# Shaping a minibinder against a replication initiation protein

The target is a replication initiation protein from Enterobacteriaceae, or possibly one domain of it. Its site combines helices, strands and loops, with a largely hydrophobic surface and several positively charged side chains.

Target sequence: MSDLIAYKSNALIEASYKLTLQEQRFLLVCISRLKSREDSPSPDEQKTMTITAAEFHDAFPDMGRQHAEARLKEAIDRLWDRSVIIKNEEKREEFRWVQYRAQYFKGEAKVDITFSDAIMPYLT

The starting minibinder, 88 residues long: DEDEEELNAEFLFRLRKQAFLIGQGLSPALVELVFLDEDIDEEFRGRMARAIDTDPEARRLLRKAARSKSKKDARAFKRRVKAVARRQ

In silico complex, binder last:
């Protein structure tokens, strides 16, 4: 506890991952998709993507195939409800992670996601 | 918690570094290993980021560790990071 200056620094580092493990993994998969599309001539289309449970599992196979759909849905549900708040001496900014999502009913284990314009510089 | 907003800012800064590494060709799983491994302190994470940005051999060793998923190759990468840091 009184190692708290170093421990608080480590706690700040660990709290920067206070997104759930599945949210963190989902973001990394989305970033990978955005980077693979950077050679595309349509930048506006690059921030909207479809992520499948198979892709999610392929990126992180230790999660177990039977859990990938539930973890994908959990990740996007939690990100949908989150705002990012950044504060300095001048202002408090608040913006969303996600501006659009779609979930599919027909047994297709996938989601569509569009990230907000405000978060995109941190993903690219 | 009143510090949560500042933690988000630091998280976003780290997220940009992770995005940079993915843009350099690292898989999501390897970026997780490098940046989310709780055994690695913040100073060493900074050294890793700098070595990856500036040292082709560090990049080669990181990609090798990613393909093999072996602790031996991960340790070789970390040794190279230390060597690069000492030459600065």
């Amino acid at each position: 506890m009184s190692d708290l200056i170093a421990y608080k620094s480590n706690a700040l580092i660990e709290a920067s991952y206070k997104l759930t493990l599945q949210e963190q993994r989902f973001l990394l998969v989305c970033i990978s998709r955005l980077k693979s599309r950077e050679d595309s001539p349509s930048p506006d289309e690059q921030k909207t993507m479809t992520i499948t449970a198979a892709e999610f599992h392929d990126a992180f196979p230790d999660m177990g195939r039977q859990h990938a759909e539930a973890r994908l849905k959990e990740a996007i549900d939690r990100l949908w409800d989150r705002s990012v708040i950044i504060k300095n001496e001048e202002k408090r900014e608040e913006f969303r992670w996600v501006q659009y999502r779609a979930q599919y009913f027909k047994g297709e284990a996938k989601v569509d996601i569009t990230f907000s314009d405000a978060i995109m510089p941190y993903l690219t | 918690d009143e510090d949560e907003e500042e933690l988000n800012a630091e998280f976003l800064f780290r997220l940009r570094k992770q995005a940079f590494l993915i843009g350099q060709g690292l898989s999501p799983a390897l970026v997780e290993l490098v940046f989310l491994d709780e055994d690695i302190d913040e100073e060493f994470r900074g050294r890793m980021a700098r070595a990856i940005d500036t040292d082709p051999e560090a990049r080669r060793l990181l990609r090798k560790a990613a393909r093999s998923k072996s602790k031996k190759d991960a340790r070789a990468f970390k040794r190279r990071v230390k060597a690069v840091a000492r030459r600065q």

The binder initially lays its first helix across the target's Val84, Trp97 and Tyr122, while its second helix meets the target's Arg25, Leu28 and Phe60. Each variant changes the best binder so far, called the reference. All structures and binding effects here are model predictions, not experimental findings.

## 1. Binder positions 15 and 32

With glutamine in place of Leu15 and aspartate in place of Glu32, predicted affinity falls. In the reference, Leu15 rests against the target's Trp97 and Leu123, and Glu32 forms a salt bridge with the target's Arg25. The variant has no reliable pose. A polar amide may suit that hydrophobic patch poorly, but the two effects cannot be separated here.

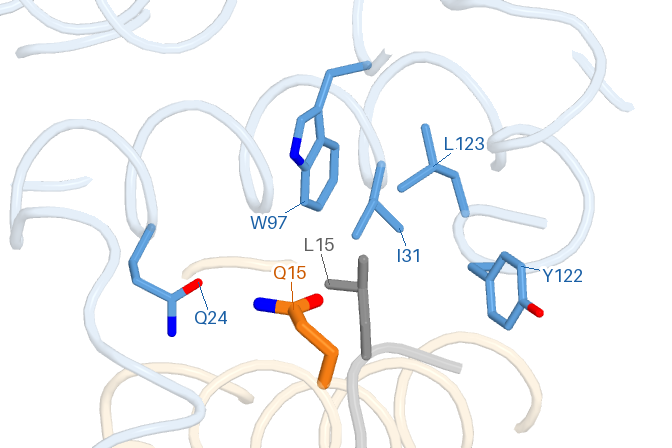
Glutamine in place of Leu15, overlaid on the reference pose near Trp97 and Leu123, with the old side chain gray, the new one orange and target residues blue. These views use one predicted model apiece and draw its polar contacts as dashes; the description keeps to bonds found in a majority of the models.

## 2. Binder position 19

Leucine in place of Ala19 lowers predicted affinity. The alanine sits against the target's Ile31 and Leu123, and with leucine the model cannot place the binder confidently. There may be room for only a small side chain.

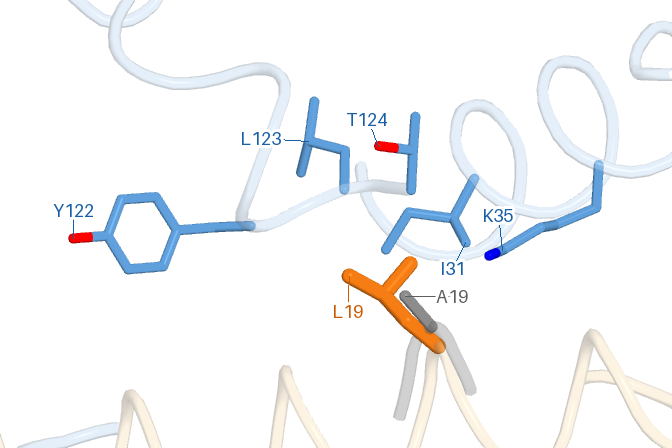
Leucine in place of Ala19, overlaid on the reference pose near the target's Ile31 and Leu123.

## 3. Binder positions 18 and 32

This variant has leucine in place of Gln18 and valine in place of Glu32, and predicted affinity drops. Gln18 only grazes the target's Leu28, while Glu32 pairs with its Arg25. No dependable pose emerges. Valine cannot form that salt bridge, though either change could be responsible.

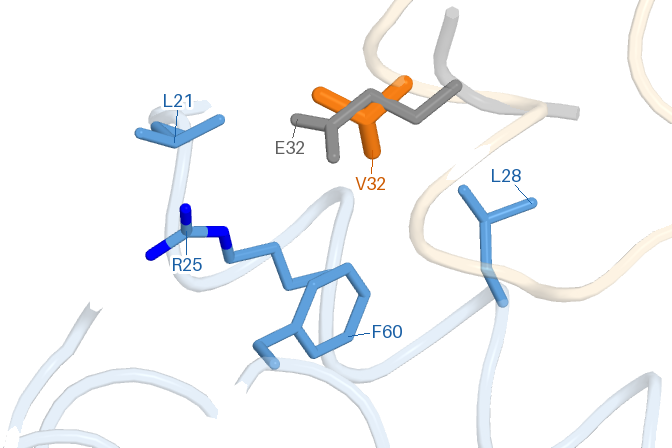
Valine in place of Glu32, with the target's Arg25 and Phe60.

## 4. Binder positions 19 and 32

Predicted affinity falls with glutamine in place of Ala19 and arginine in place of Glu32. The pose is uncertain, and both changes are plausible causes. Glutamine brings polar bulk to the target's Ile31 and Leu123, and arginine would set a positive charge beside the target's Arg25.

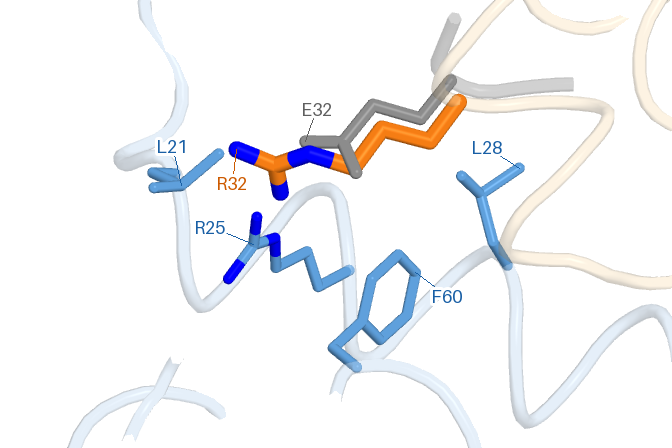
Arginine in place of Glu32, overlaid on the reference pose near the target's Arg25 and Phe60.

## 5. Binder position 12

Asparagine in place of Leu12 reduces predicted affinity. The leucine nestles among the target's Val84, Ile86 and Tyr122, whereas the variant finds no convincing placement. Burying an amide among these nonpolar groups probably costs hydrogen bonds to water with little in return.

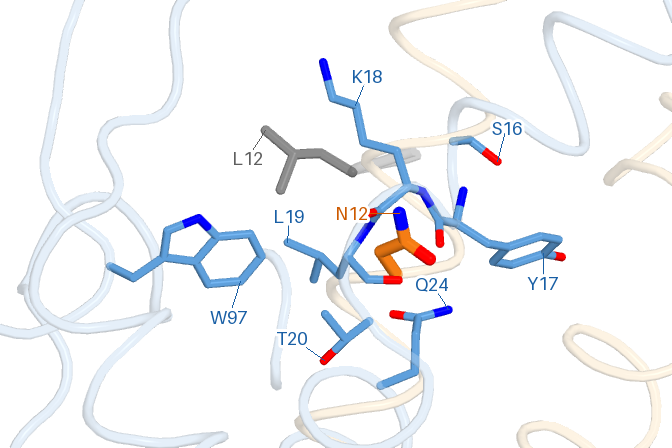
Asparagine in place of Leu12, overlaid on the reference pose, with the target's Tyr17, Leu19 and Trp97.

## 6. Binder position 11

With valine in place of Phe11, predicted affinity rises sharply. The phenylalanine lies against the target's Leu19 and Trp97; valine touches its Tyr17 and Leu19, and the binder shifts. Binder Leu7 gains the target's Lys18, and binder Leu15 trades the target's Leu123 for Leu27. Removing the bulky ring may let the first helix settle more comfortably. This variant becomes the reference.

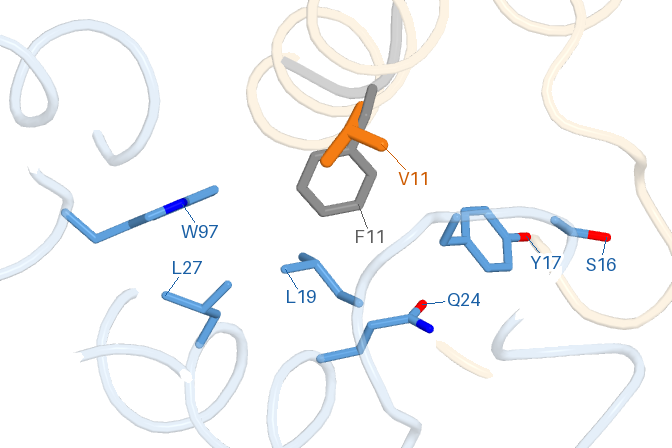
Valine in place of Phe11, with the target's Tyr17, Leu19 and Trp97.

## 7. Binder position 4

Aspartate in place of Glu4 brings a large fall in predicted affinity. Glu4 just brushes the target's Lys18, while aspartate lies against its Tyr17. The pose moves, and binder Glu5 loses the target's Ile85 and its salt bridge to Arg92. Binder Leu12 also leaves the target's Ile86. These neighboring losses may outweigh the new contact.

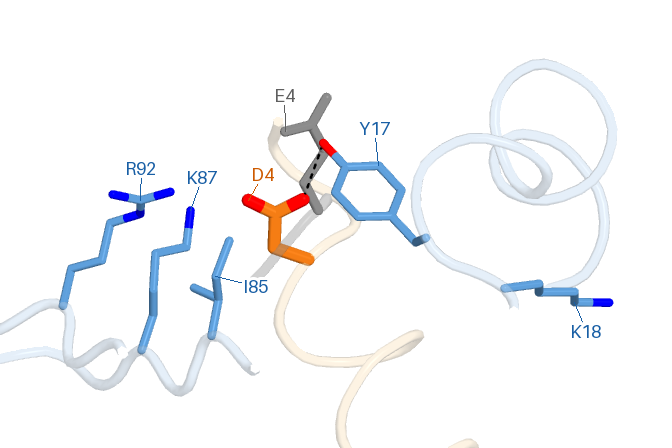
Aspartate in place of Glu4, with the target's Tyr17, Lys18 and Arg92.

## 8. Binder positions 5 and 7

Arginine in place of Glu5, together with methionine in place of Leu7, sends predicted affinity steeply down. In the reference, Glu5 forms salt bridges with the target's Lys87 and Arg92, and Leu7 touches its Lys18. The variant's pose is unresolved. Charge repulsion is a likely cause, although this pair does not isolate it.

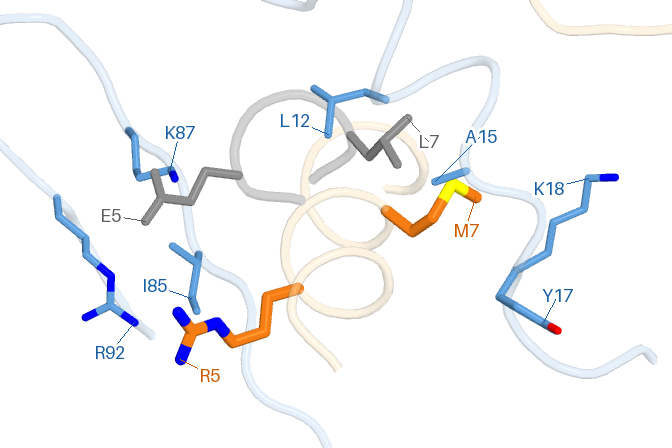
Arginine in place of Glu5 and methionine in place of Leu7, with the target's Lys18, Lys87 and Arg92.

## 9. Binder positions 15 and 40

Here lysine stands in place of Leu15 and tryptophan in place of Ile40, and predicted affinity falls heavily. Leu15 contacts the target's Leu27 and Trp97, while Ile40, in a binder loop, meets the target's Tyr17. No trustworthy pose remains. A buried charge, an oversized ring or both could explain this.

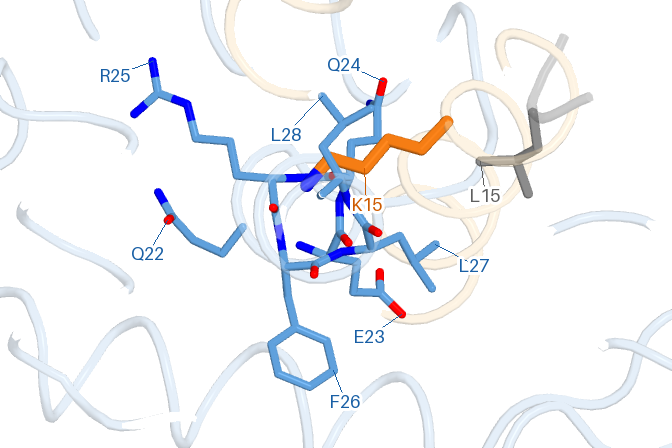
Lysine in place of Leu15, overlaid on the reference pose near the target's Gln24, Leu27 and Leu28.

## 10. Binder positions 5 and 15

Predicted affinity drops substantially with glutamine in place of Glu5 and methionine in place of Leu15. In a shifted pose, methionine keeps the target's Leu27 and Trp97 and adds its Tyr122. Neutral glutamine, however, loses the salt bridges and only skims the target's Lys87. The missing charge is the more obvious suspect, but methionine may contribute.

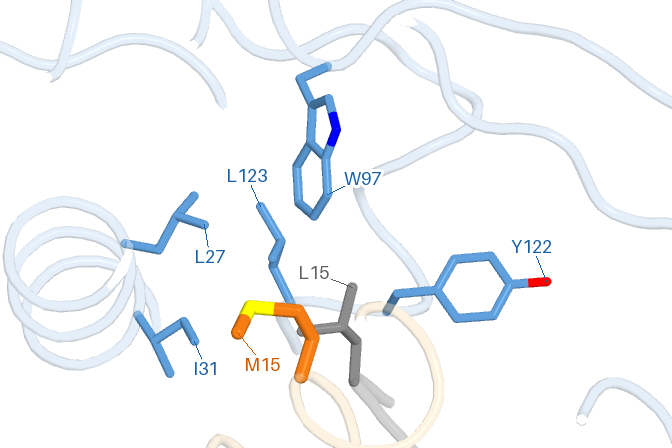
Methionine in place of Leu15, with the target's Leu27, Trp97 and Tyr122.

## 11. Binder positions 2 and 12

With phenylalanine in place of Glu2 and glutamate in place of Leu12, predicted affinity falls sharply. Glu2 has no lasting target contact in the reference, whereas Leu12 sits among the target's Val84, Ile86 and Tyr122. The variant cannot be placed reliably. A charge in that hydrophobic pocket seems the likelier problem.

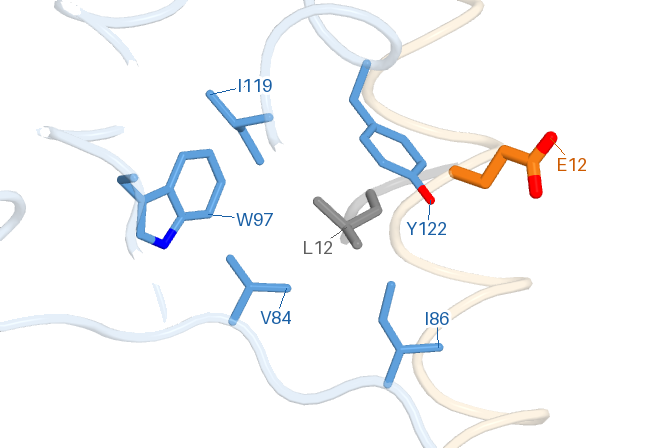
Glutamate in place of Leu12, overlaid on the reference pose near the target's Val84, Ile86 and Tyr122.

## 12. Binder positions 16 and 19

Proline in place of both Arg16 and Ala19 causes a steep fall in predicted affinity. Arg16 leans on the target's Tyr122, and Ala19 on its Ile31 and Leu123. The model finds no clear pose. Proline lacks the backbone hydrogen used in helical hydrogen bonding, so these changes probably distort the first helix.

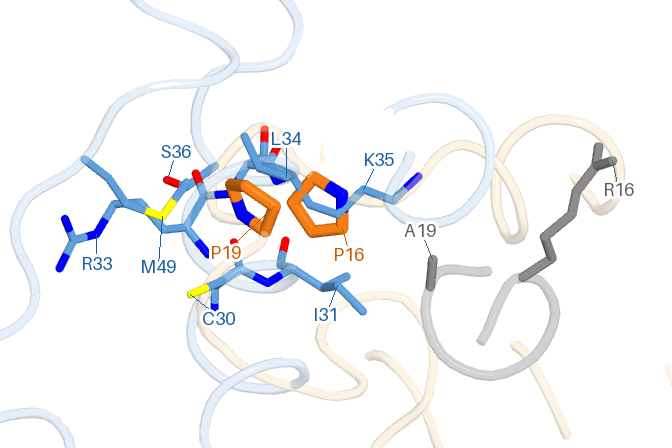
Prolines in place of Arg16 and Ala19, overlaid on the reference pose near the target's Ile31 and Lys35.

## 13. Binder position 5

Arginine in place of Glu5, this time alone, lowers predicted affinity greatly. It still touches the target's Lys87, but the salt bridges to Lys87 and Arg92 are gone. Binder Asn8 gains a hydrogen bond to the backbone of the target's Ile85, apparently too little to compensate. Together with variant 10, this points to a need for negative charge here.

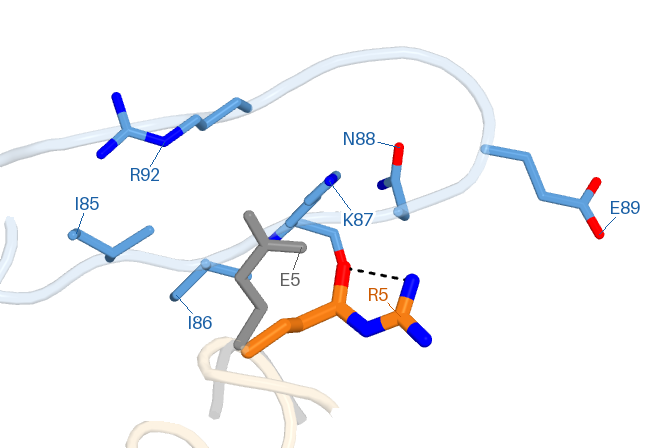
Arginine in place of Glu5, with the target's Ile85, Lys87 and Arg92.

## 14. Binder positions 2 and 12

The next variant carries glutamine in place of Glu2 and tyrosine in place of Leu12, and its predicted affinity is far lower. No credible pose is found. Since Glu2 makes no persistent contact, suspicion falls on tyrosine, whose ring and hydroxyl may fit poorly among the target's Val84, Ile86 and Tyr122.

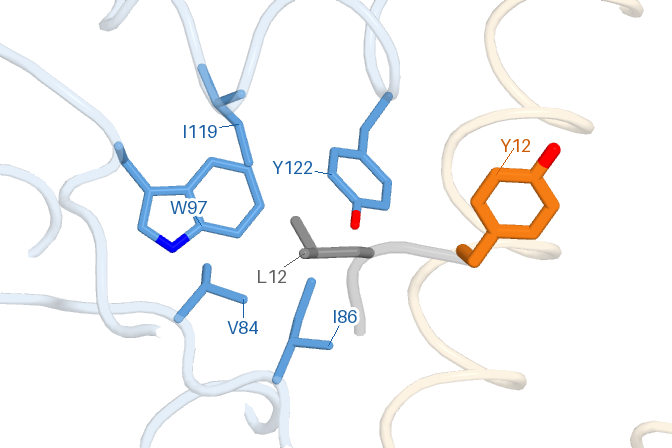
Tyrosine in place of Leu12, with the target's Val84, Ile86 and Tyr122.

## 15. Binder positions 6 and 7

With arginine in place of Glu6 and methionine in place of Leu7, predicted affinity rises. Neither residue at position 6 holds a steady target contact. Leu7 touches the target's Lys18, whereas flexible methionine lies against its Tyr17. Binder Glu4 and Asn8 gain hydrogen bonds to the target's Ser16, and Asn8 also meets Tyr17, while binder Ala29 loses the target's Phe60.

A better seating of the helix's start may explain the rise, though neither change can claim it alone. Both join Val11 in the new reference.

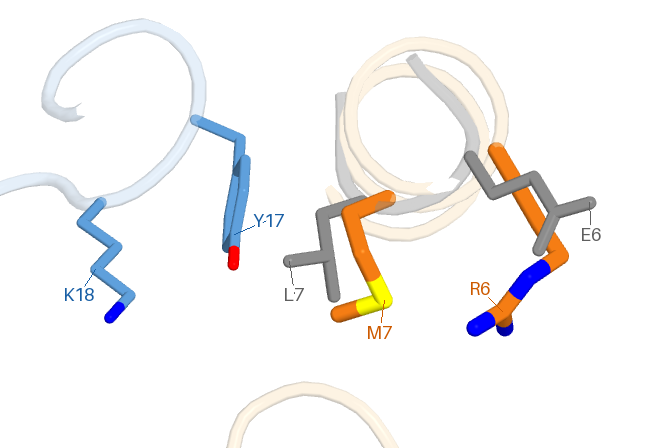
Arginine in place of Glu6 and methionine in place of Leu7, with the target's Tyr17 and Lys18.

## 16. Binder position 12

Alanine in place of Leu12 cuts predicted affinity sharply. Leucine now contacts the target's Val84, Trp97 and Tyr122, and alanine reaches only Tyr122. The binder shifts, and its Glu4 loses the hydrogen bond to the target's Ser16. A methyl group appears too small to fill this pocket.

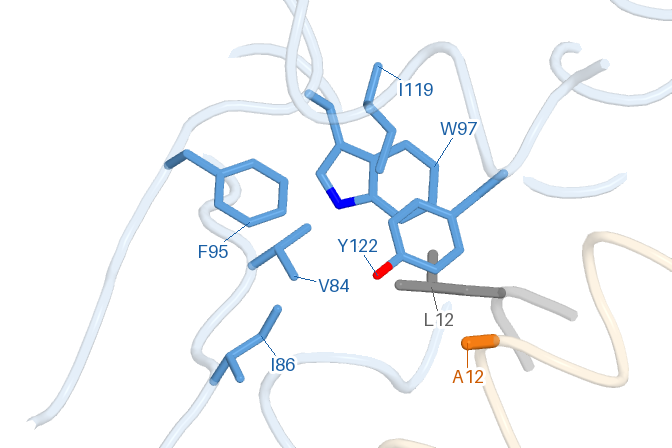
Alanine in place of Leu12, with the target's Val84, Trp97 and Tyr122.

## 17. Binder position 32

Aspartate in place of Glu32 leaves predicted affinity about level. The shorter acid keeps the salt bridge to the target's Arg25 and the contact with its Phe60, while binder Leu36 gains the target's Leu21. This casts suspicion on Gln15 in variant 1, although that variant had a different reference. Glu32 stays.

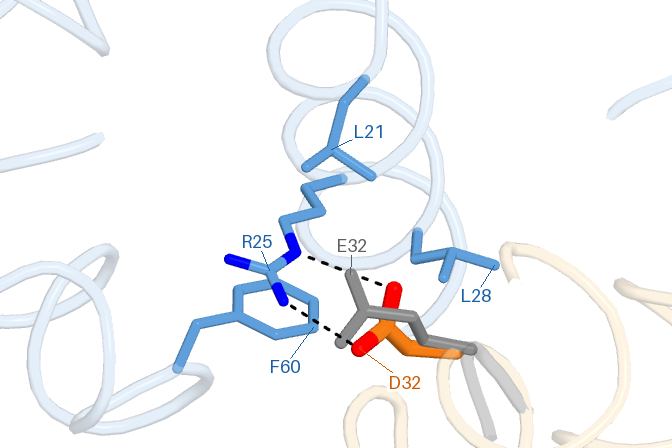
Aspartate in place of Glu32, with the target's Arg25 and Phe60.

## 18. Binder position 12

Predicted affinity falls a long way with phenylalanine in place of Leu12. The ring keeps the target's Val84 and Tyr122 and adds Ile86 and Ile119, but leaves Trp97. As the pose shifts, binder Glu4 and Asn8 lose their hydrogen bonds to the target's Ser16, as does binder Arg14 to the target's Gln24. The extra bulk seems to push the helix out of alignment.

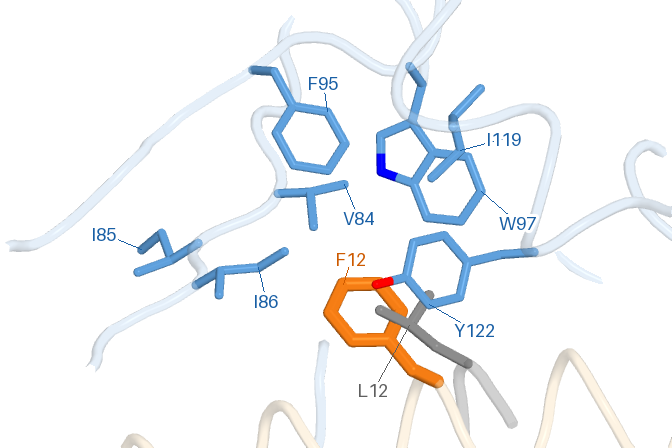
Phenylalanine in place of Leu12, with the target's Val84, Trp97, Ile119 and Tyr122.

## 19. Binder positions 12 and 31

With methionine in place of Leu12 and alanine in place of Val31, predicted affinity falls. Methionine retains leucine's partners and adds the target's Ile119, but alanine gives up valine's contact with the target's Leu28. The binder moves, losing its hydrogen bonds to the target's Ser16 and the contact between its Met7 and the target's Tyr17. Either change could drive this.

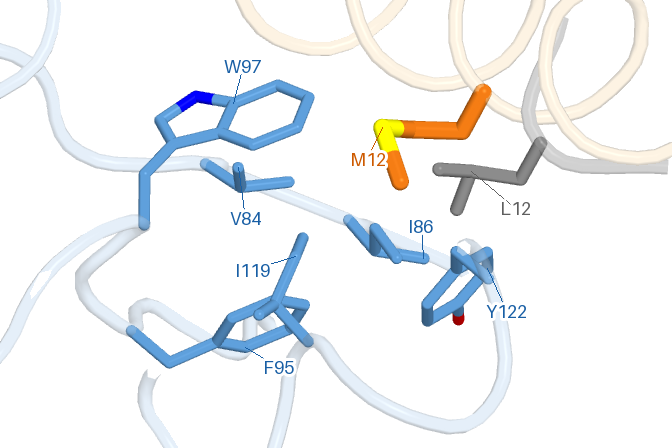
Methionine in place of Leu12, with the target's Val84, Trp97, Ile119 and Tyr122.

## What this target wants

The best design is variant 15, with arginine in place of Glu6, methionine in place of Leu7 and valine in place of Phe11. Its predicted affinity is far above the start's, and its interface is modelled with confidence.

Final sequence: DEDEERMNAEVLFRLRKQAFLIGQGLSPALVELVFLDEDIDEEFRGRMARAIDTDPEARRLLRKAARSKSKKDARAFKRRVKAVARRQ

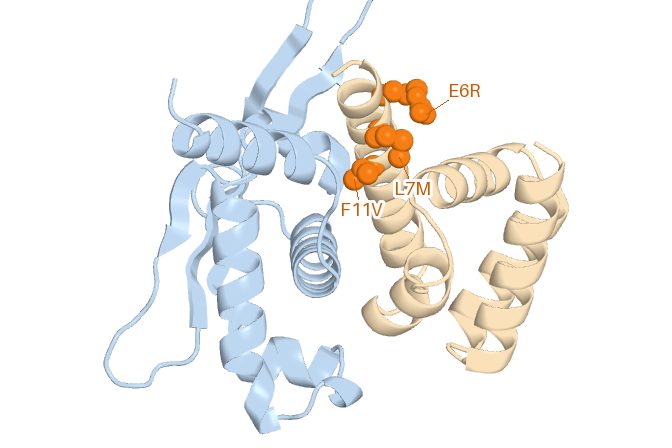
The final complex, with the target pale blue, the binder pale orange and side chains that differ from the start as orange spheres.

The predictions favor a hydrophobic face on the binder's first helix, with closely matched side-chain sizes. Leucine at position 12, against the target's Val84, Trp97 and Tyr122, outperforms every replacement tried. Leu15 covers the target's Leu27 and Trp97, and position 19 appears to prefer small alanine. At position 11, valine is favored over phenylalanine, perhaps for the room it leaves, since it is not among the final design's main contacts. Binder Ile22, Pro28 and Val31 gather around the target's Leu28, though none was changed alone.

Around this core, the predictions favor acids facing the target's positive charges: glutamate at binder position 5 for Lys87 and Arg92, and glutamate or aspartate at position 32 for Arg25. The best pose also has binder Glu4 and Asn8 hydrogen bonded to the target's Ser16, and binder Met7 against its Tyr17.

The modelled results argue against polar or charged residues on the hydrophobic face, prolines within the first helix, shortening binder Glu4 and losing the charge at position 5. They also caution against bulk that gains local contacts while displacing the rest of the helix.